# Fitting a nanobody to a sugar maple RNase H domain

A site built from strands and helices poses a mixed chemical problem: a binder must satisfy exposed backbone groups, cover hydrophobic side chains and accommodate the charges around them. Here that site belongs to an RNase H type-1 domain-containing protein from Acer saccharum. All structures and binding effects below are computed, and none was measured in a laboratory.

Target sequence: MEDEQASEFQWKLHVDGSSNTHGSGAGIVITTPEGDAVECAMRFDFKATNNQAEYEALLAGLRVCIALGADELEIYSDSQVVVNQVLDEYQAREEHTIAYLDIAKRLLRKFKMYKIR

Starting nanobody: QVQLVESGGGLVQAGDSLRLSCAASGLTLSGYFNGWFRQAPGREREFVASIMPGGSQLYGTDSVKGRFAISRDNAKNTMYLQMNSLKPEDTAVYYCAAIDVDSDKPNQTYWGQGTQVTVSS

The two are predicted to dock like this:
């Protein structure tokens, strides 16, 4: 605990939309309030761009967090584009990205508190 | 009203296979996040696998990866979990879940009552 930056959030979600290791996929790690890691691997049934993979991982991770009962969530994404679009600092212009962002914001509203970086 | 009903659990030996079913009524599974979770006595509920509205699959922990396969039959509004090469550590109550992401209600997750899977060595 002292080795990490103190966080008020009980749950943590790490998303990695890189599909470098075995075709189209994404990685998700959910850390519970007890400190247990729930590692997940995602398989796409379509050929995803990196941006699509990052959003798909984010959406899937948010849904699992909701199912596990998370209400205060800190989200970590390696995609600055995704982070800044969620924070309304970058405008989404493509139809697919607008749709992903709409869903992400809807899911995020279900949490009592969240932070994304 | 939404109802999720699991079936297909039972007592099996290590190395056996089982197929779990989750039949849904009151919602259309393909429009939701749906997945399988499990809980062994004295442990926290653990994510097993899910299938996205678009059909992409998500699998928890490396221990189930490659042994379990999730699928959905939209015509029957039923989700399946094929479990192969079962191990005693797979012993748990298995729950199916669906998440209502379009509701104005806070965090609405629907759960089944669970089906017991017991794997003896």
């Amino acid at each position: 605990m002292e080795d990490e930056q103190a966080s008020e959030f009980q749950w943590k979600l790490h998303v990695d939309g890189s599909s470098n290791t075995h075709g189209s996929g994404a990685g998700i790690v959910i850390t519970t309030p007890e400190g247990d890691a729930v590692e997940c691997a995602m398989r796409f049934d379509f050929k995803a761009t990196n941006n699509q993979a990052e959003y798909e991982a984010l959406l899937a991770g948010l849904r699992v967090c909701i199912a596990l009962g998370a209400d205060e969530l800190e989200i970590y994404s390696d995609s600055q584009v995704v982070v800044n679009q969620v924070l309304d600092e970058y405008q989404a212009r493509e139809e697919h990205t607008i749709a992903y962002l709409d869903i992400a914001k809807r899911l995020l509203r279900k949490f009592k508190m969240y932070k994304i970086r | 009203q939404v109802q999720l009903v699991e079936s297909g659990g039972g007592l099996v030996q290590a190395g056996d296979s089982l197929r779990l079913s989750c039949a849904a009524s009151g919602l259309t599974l393909s429009g939701y996040f749906n997945g399988w979770f499990r809980q062994a006595p004295g442990r926290e509920r653990e994510f097993v696998a899910s299938i996205m509205p678009g059909g992409s699959q998500l699998y928890g922990t490396d221990s189930v990866k490659g042994r379990f396969a999730i699928s959905r039959d939209n015509a029957k509004n039923t989700m399946y979990l094929q479990m192969n090469s079962l191990k005693p550590e797979d012993t748990a109550v298995y729950y199916c879940a669906a998440i209502d992401v379009d509701s104005d209600k806070p965090n609405q997750t629907y759960w089944g009552q669970g089906t017991q899977v017991t794997v003896s060595s």

Numbering runs sequentially along each chain, without an antibody scheme. Initially, the binder's CDR2 loop pairs with a target strand, while its CDR1 and CDR3 loops meet helices. Each variant edits the best design so far, and edits carry forward only where stated.

1. Three CDR2 edits come together: G to R at position 54, S to G at 56 and L to E at 58. G54 grazes target D45, S56 rests against target F44, and L58 nestles among target I28, C40 and M42. The variant ranks far lower. No reliable pose emerges. Burying a charge in a hydrophobic patch is a plausible cause, though the edits cannot be separated.

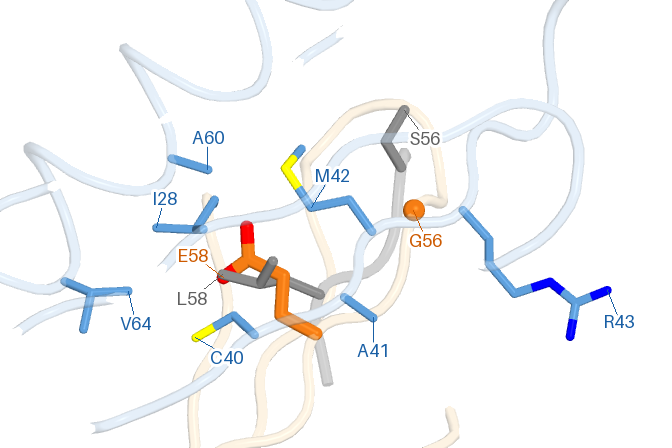
L to E at 58 and S to G at 56 near target I28, C40 and M42, with old side chains gray, new ones orange and target residues blue. In every panel, a dashed line is a polar contact in that particular model; a bond that most other predictions lack is treated as absent in the text.

2. In CDR3, K to D at position 105 reverses the charge of a residue whose backbone hydrogen-bonds to target K110. Predicted binding is essentially unchanged, and lysine stays. The bond persists, probably because it needs no particular side chain.

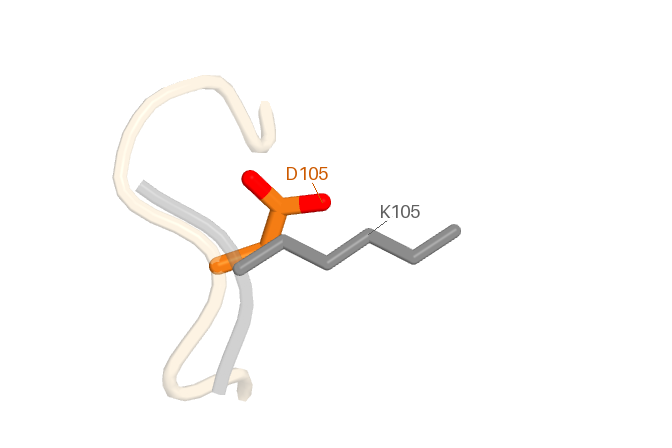
K to D at 105, with no target residue near enough to draw.

3. This variant combines F to I at position 33 in CDR1, S to N at 56 and V to H at 101 in CDR3. F33 touches target R63 and V64, S56 target F44, and V101 target R63 and L107. The calculation strongly disfavors it. Without a dependable pose, no single edit can be blamed.

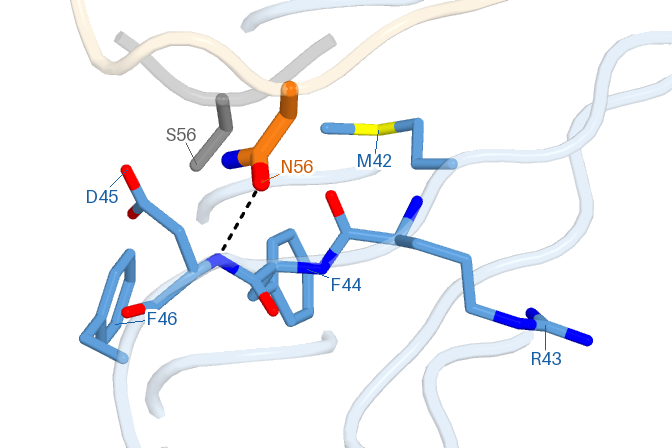
S to N at 56, beside target F44, D45 and F46.

4. CDR3 receives I to Y at position 99 and D to Q at 100. I99 lies against target A67, and D100 brushes target K110. Predicted binding is weaker. Tyrosine keeps its contact and glutamine finds no steady partner, while binder F33 loses target V64 and binder S56 loses target F44. The larger ring may shift the whole binder.

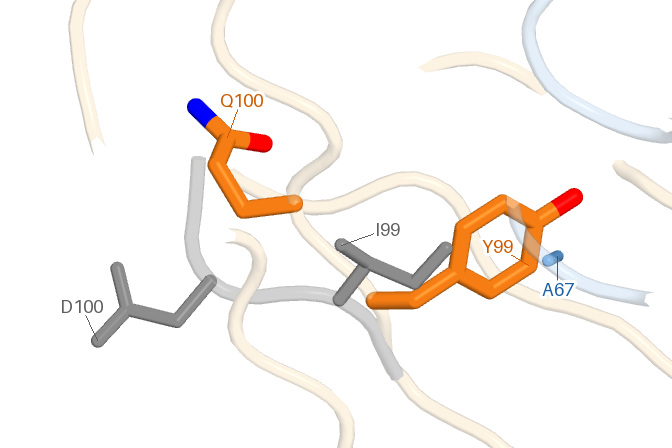
I to Y at 99 and D to Q at 100 near target A67, with the old binder overlaid on the new pose.

5. L to P at position 58 replaces the side chain covering target I28, C40 and M42. A much weaker binder is expected. The pose is uncertain, but proline probably fills the patch poorly and distorts the paired backbone.

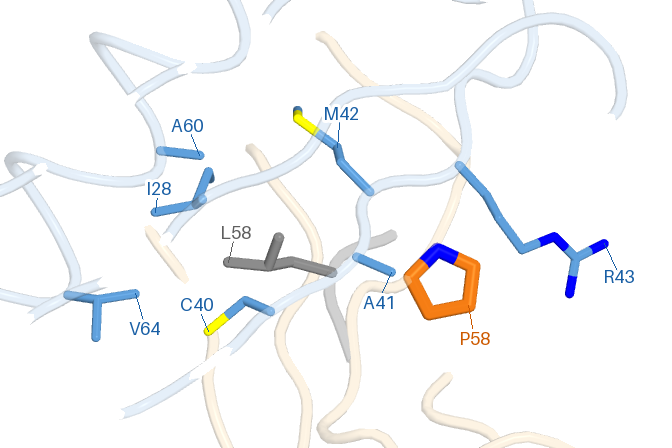
L to P at 58, overlaid on the earlier pose near target I28, C40 and M42.

6. Q to T at position 57 and Y to N at 59 alter CDR2 residues that pair, backbone to backbone, with target R43 and A41 respectively. The variant ranks higher and becomes the best design so far. Both pairings survive, and the side chains of binder N59 and S56 now bond to the backbones of target A41 and D45. Binder F33 gains target A60 as binder M52 leaves it, and binder K105 loses its hydrogen bond. The added bonds may help, as may threonine's preference for strands.

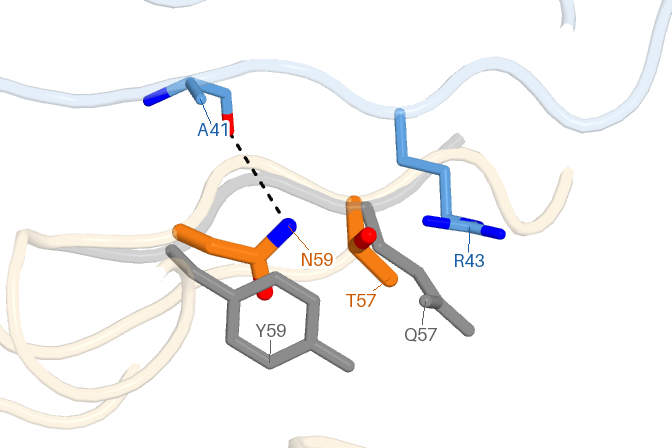
Q to T at 57 and Y to N at 59, with target A41 and R43.

7. G to N at position 55 adds a side chain where CDR2 skims target D45. The calculation favors it, and the edit is kept. That contact stays light, and binder S103 loses its backbone bond to target K110, so the contacts do not explain the gain.

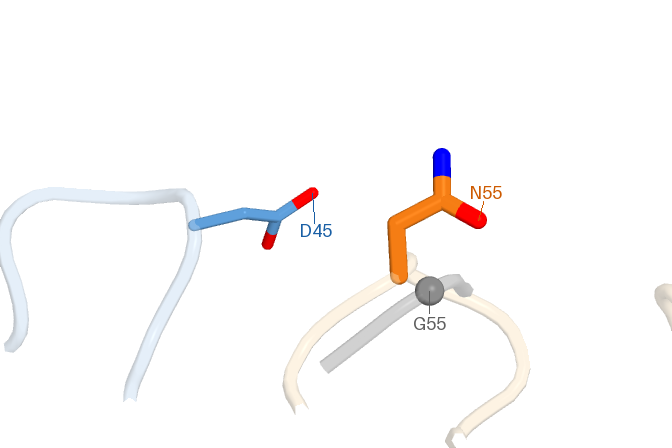
G to N at 55, beside target D45.

8. Next door, G to K at position 54 replaces another glycine grazing target D45. This variant ranks lower. Lysine only brushes target D45, F46, E56 and Y100, while binder S56 loses a hydrogen bond to target D45. The loop may need glycine's flexibility here.

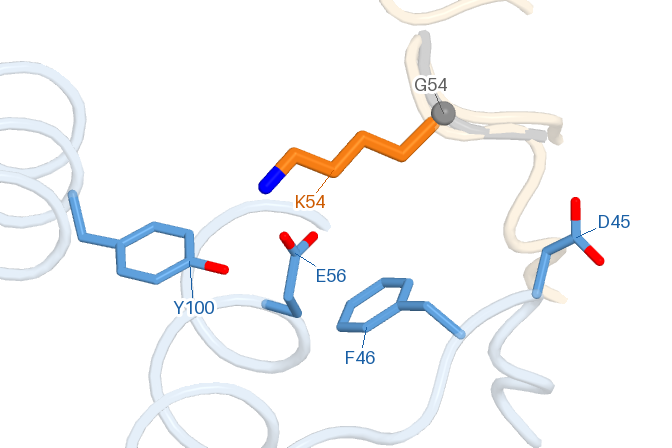
G to K at 54, with target D45, F46, E56 and Y100.

9. N to G at position 55 and N to Y at 59 restore starting residues. N55 lightly touches target D45, and N59 pairs with target A41. The result is expected to be a weaker binder. Both contacts remain, leaving the cause unclear, though the result agrees with the earlier preference for N55.

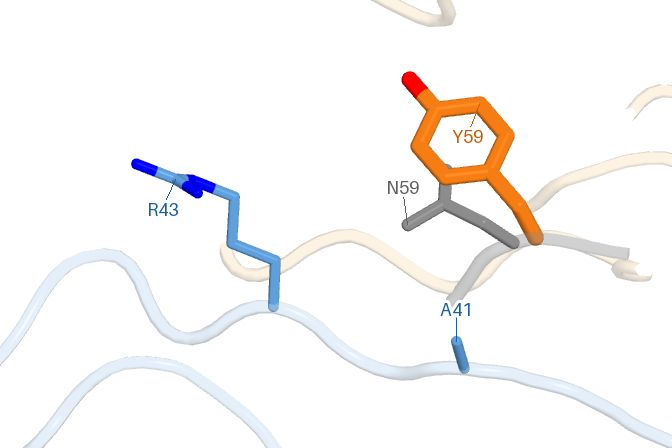
N to Y at 59, beside target A41 and R43.

10. The edits are F to I at position 33, S to T at 56 and T to S at 109 in CDR3. F33 covers target A60, R63 and V64, S56 engages target F44 and D45, and T109 grazes target I66 and A67. The calculation disfavors the combination. Isoleucine retains only target R63, and threonine at 56 lacks serine's bonds to target D45. Either loss could matter.

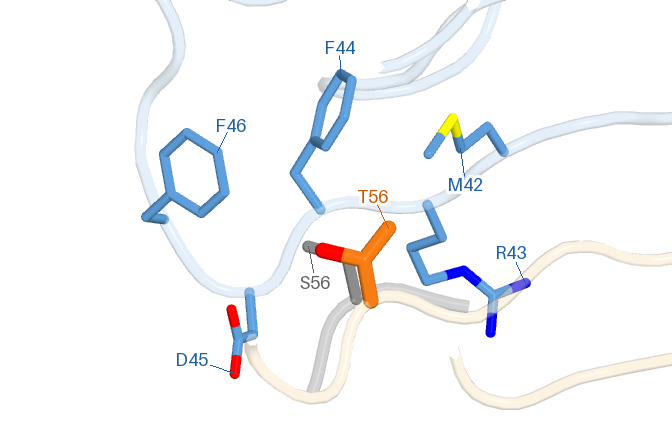
S to T at 56, with target F44, D45 and F46.

11. M to L at position 52 in CDR2 joins K to D at 105 and N to G at 107 in CDR3. M52 contacts target M42, K105 skims target K110, and N107 has no steady partner. Predicted binding is stronger, and all three edits carry forward. Leucine keeps target M42, and aspartate forms a salt bridge with target K110. Binder P106 settles against target R106, which loses its bridge to binder D102. Since the same aspartate edit was neutral alone, any benefit probably depends on other changes.

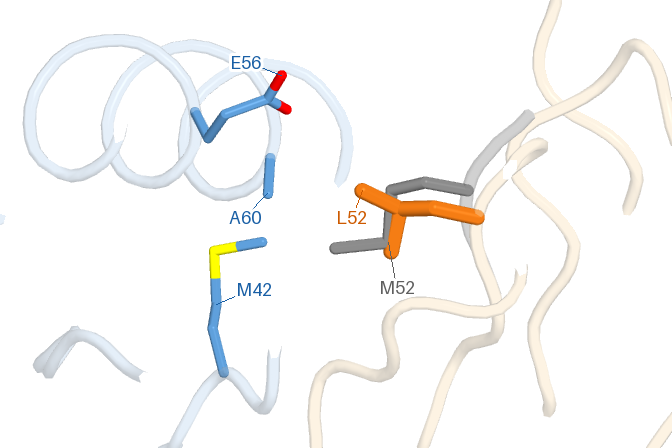
M to L at 52, with target M42, E56 and A60.

12. L to Y at position 58 accompanies T to D at 109. L58 sits among target I28, C40 and M42, while T109 brushes target A67. The pair ranks far lower. No trustworthy pose results. Tyrosine may be too bulky, although the new charge could also contribute.

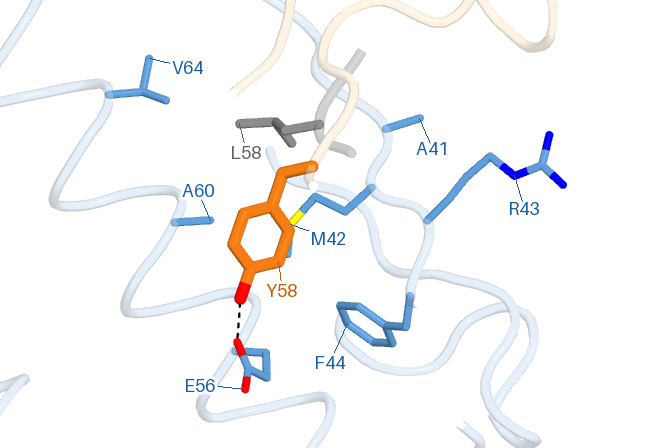
L to Y at 58, near target M42, A60 and V64.

13. G to D at position 31 changes a CDR1 residue with no lasting target contact. The ranking hardly moves, and glycine stays. Aspartate finds no partner either, which likely explains the indifference.

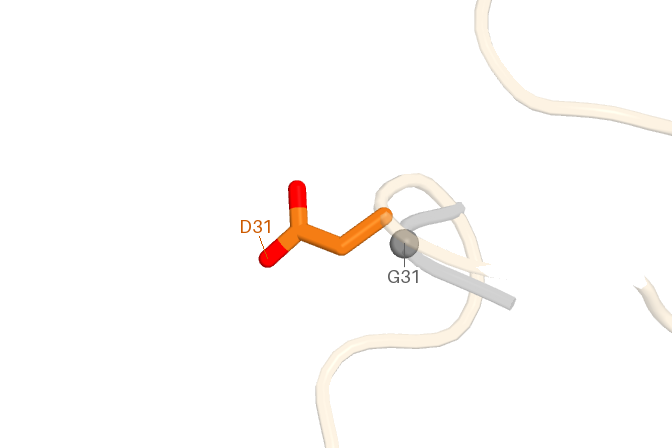
G to D at 31, with no target residue in drawing range.

14. S to N at position 56 and N to Q at 59 enlarge residues hydrogen-bonded to target D45 and A41 respectively. Predicted binding is much weaker. Asparagine lies against target M42 and F44, but both positions lose their hydrogen bonds, and the bridge to target K110 disappears. The longer side chains may pry CDR2 out of alignment.

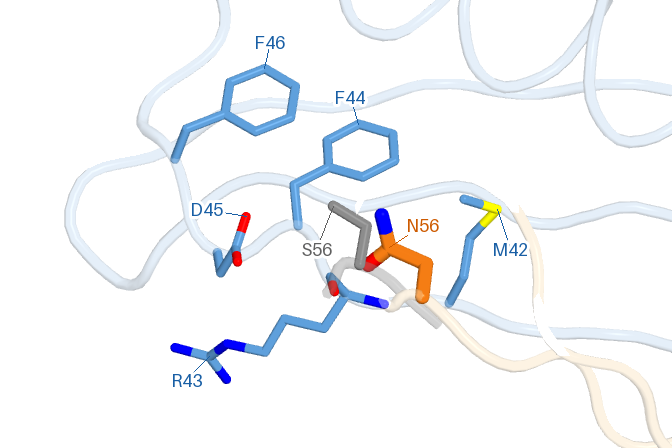
S to N at 56, near target M42, F44 and D45.

15. L to I at position 52 and L to V at 58 change leucines that share target M42, with L58 also reaching target I28 and C40. The variant is strongly disfavored by the calculation. Isoleucine makes only glancing contact, valine keeps just target M42, and the bridge to target K110 breaks. Side chains that branch nearer the backbone seem to lack the necessary reach.

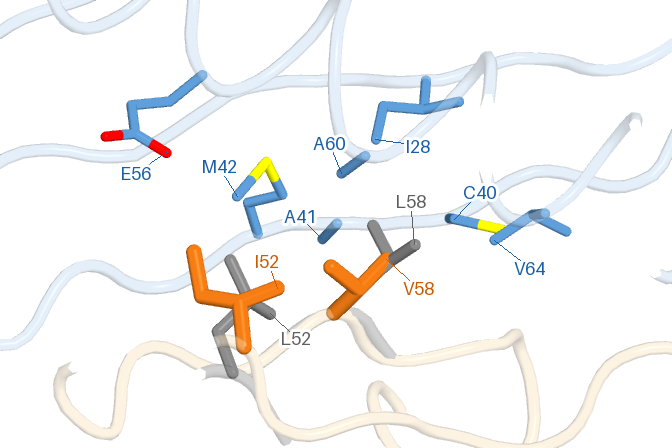
L to I at 52 and L to V at 58, with target I28, C40 and M42.

16. P to R at position 53 replaces a CDR2 proline that now has no steady target contact. It ranks lower. Arginine grazes target D45, and binder N55 gains contacts there, so the contacts offer no explanation. Proline may help shape the loop.

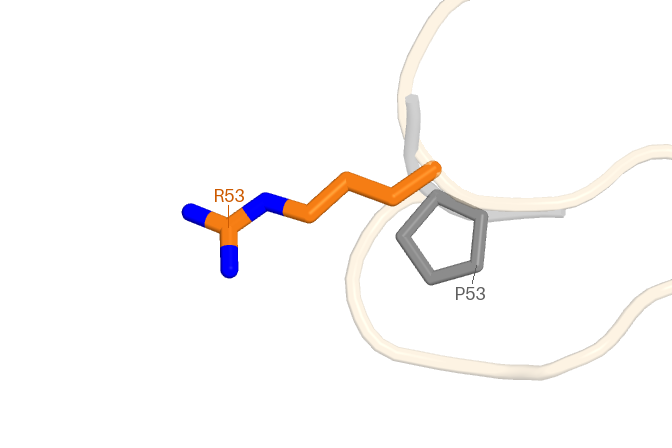
P to R at 53, with no target residue close enough to show.

17. S to N at position 56 comes with V to Y at 101 and P to E at 106. S56 engages target F44 and D45, V101 holds target R63, and P106 meets target R106. A far weaker binder is predicted. Asparagine bonds to the backbone of target D45 but misses its side chain, and tyrosine lacks valine's backbone bond to target R63. Glutamate's backbone bonds to target K110, but binder D105 loses its bridge. These losses probably add up.

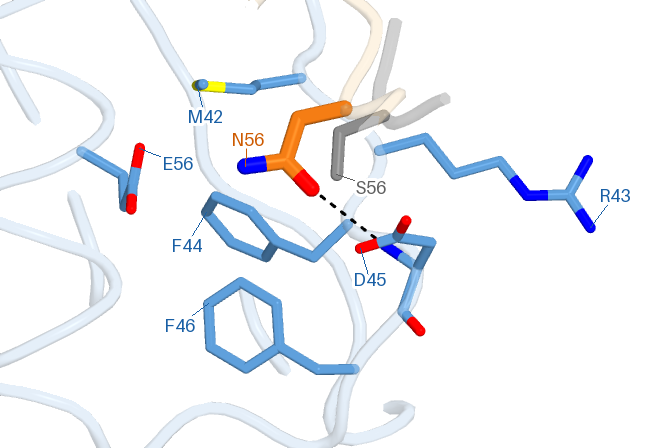
S to N at 56, among target F44, D45, F46 and E56.

18. F to L at position 33 and I to Y at 99 alter residues resting on target R63, with F33 also covering target A60 and V64. This variant ranks far lower. Both replacements lie against target R63 alone. Reduced helix coverage is a likely cause, though tyrosine may share responsibility.

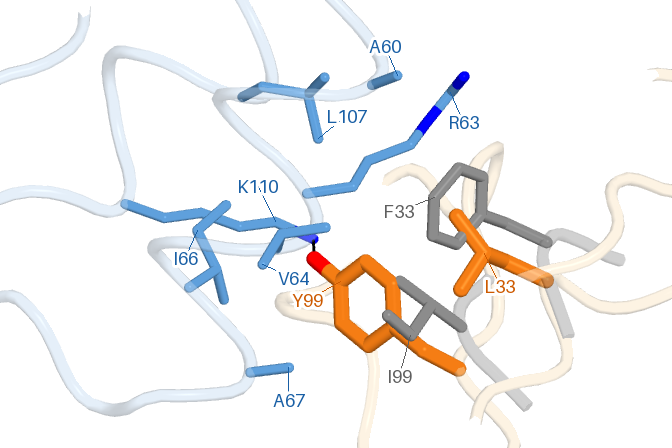
F to L at 33 and I to Y at 99, with target A60, R63 and V64.

The best design overall is variant 11, which ranks far higher than the start and has a confidently predicted interface. It carries the new residues L52, N55, T57, N59, D105 and G107.

Final sequence: QVQLVESGGGLVQAGDSLRLSCAASGLTLSGYFNGWFRQAPGREREFVASILPGNSTLNGTDSVKGRFAISRDNAKNTMYLQMNSLKPEDTAVYYCAAIDVDSDDPGQTYWGQGTQVTVSS

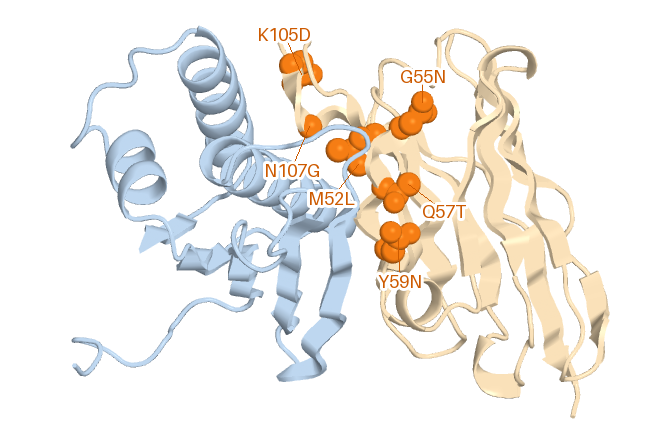
The final complex, with the target pale blue, the binder pale orange and side chains changed from the start as orange spheres.

The predictions favor a binder whose backbone at 57, 59 and 61 pairs with target R43, A41 and E39. Around that pairing, they favor leucine at 58 for target I28, C40 and M42, and asparagine at 55. Combined edits also point to leucine at 52 and compact hydrogen-bonding side chains: serine at 56 for target D45 and asparagine at 59 for target A41.

On the helices, the favored design places phenylalanine at 33 across target A60, R63 and V64, aliphatic residues at 99 and 101 against target R63, and aspartate at 105 near target K110, though no variant isolates a benefit for these. Unedited binder framework residues F37, F47 and W111 add hydrophobic cover.

The predictions argue against proline at 58 and against long basic side chains replacing binder P53 or G54. With less certainty about individual edits, they also disfavor charged, aromatic or shorter residues at 58, larger ones at 56, tyrosine at 99 and removal of the ring at 33.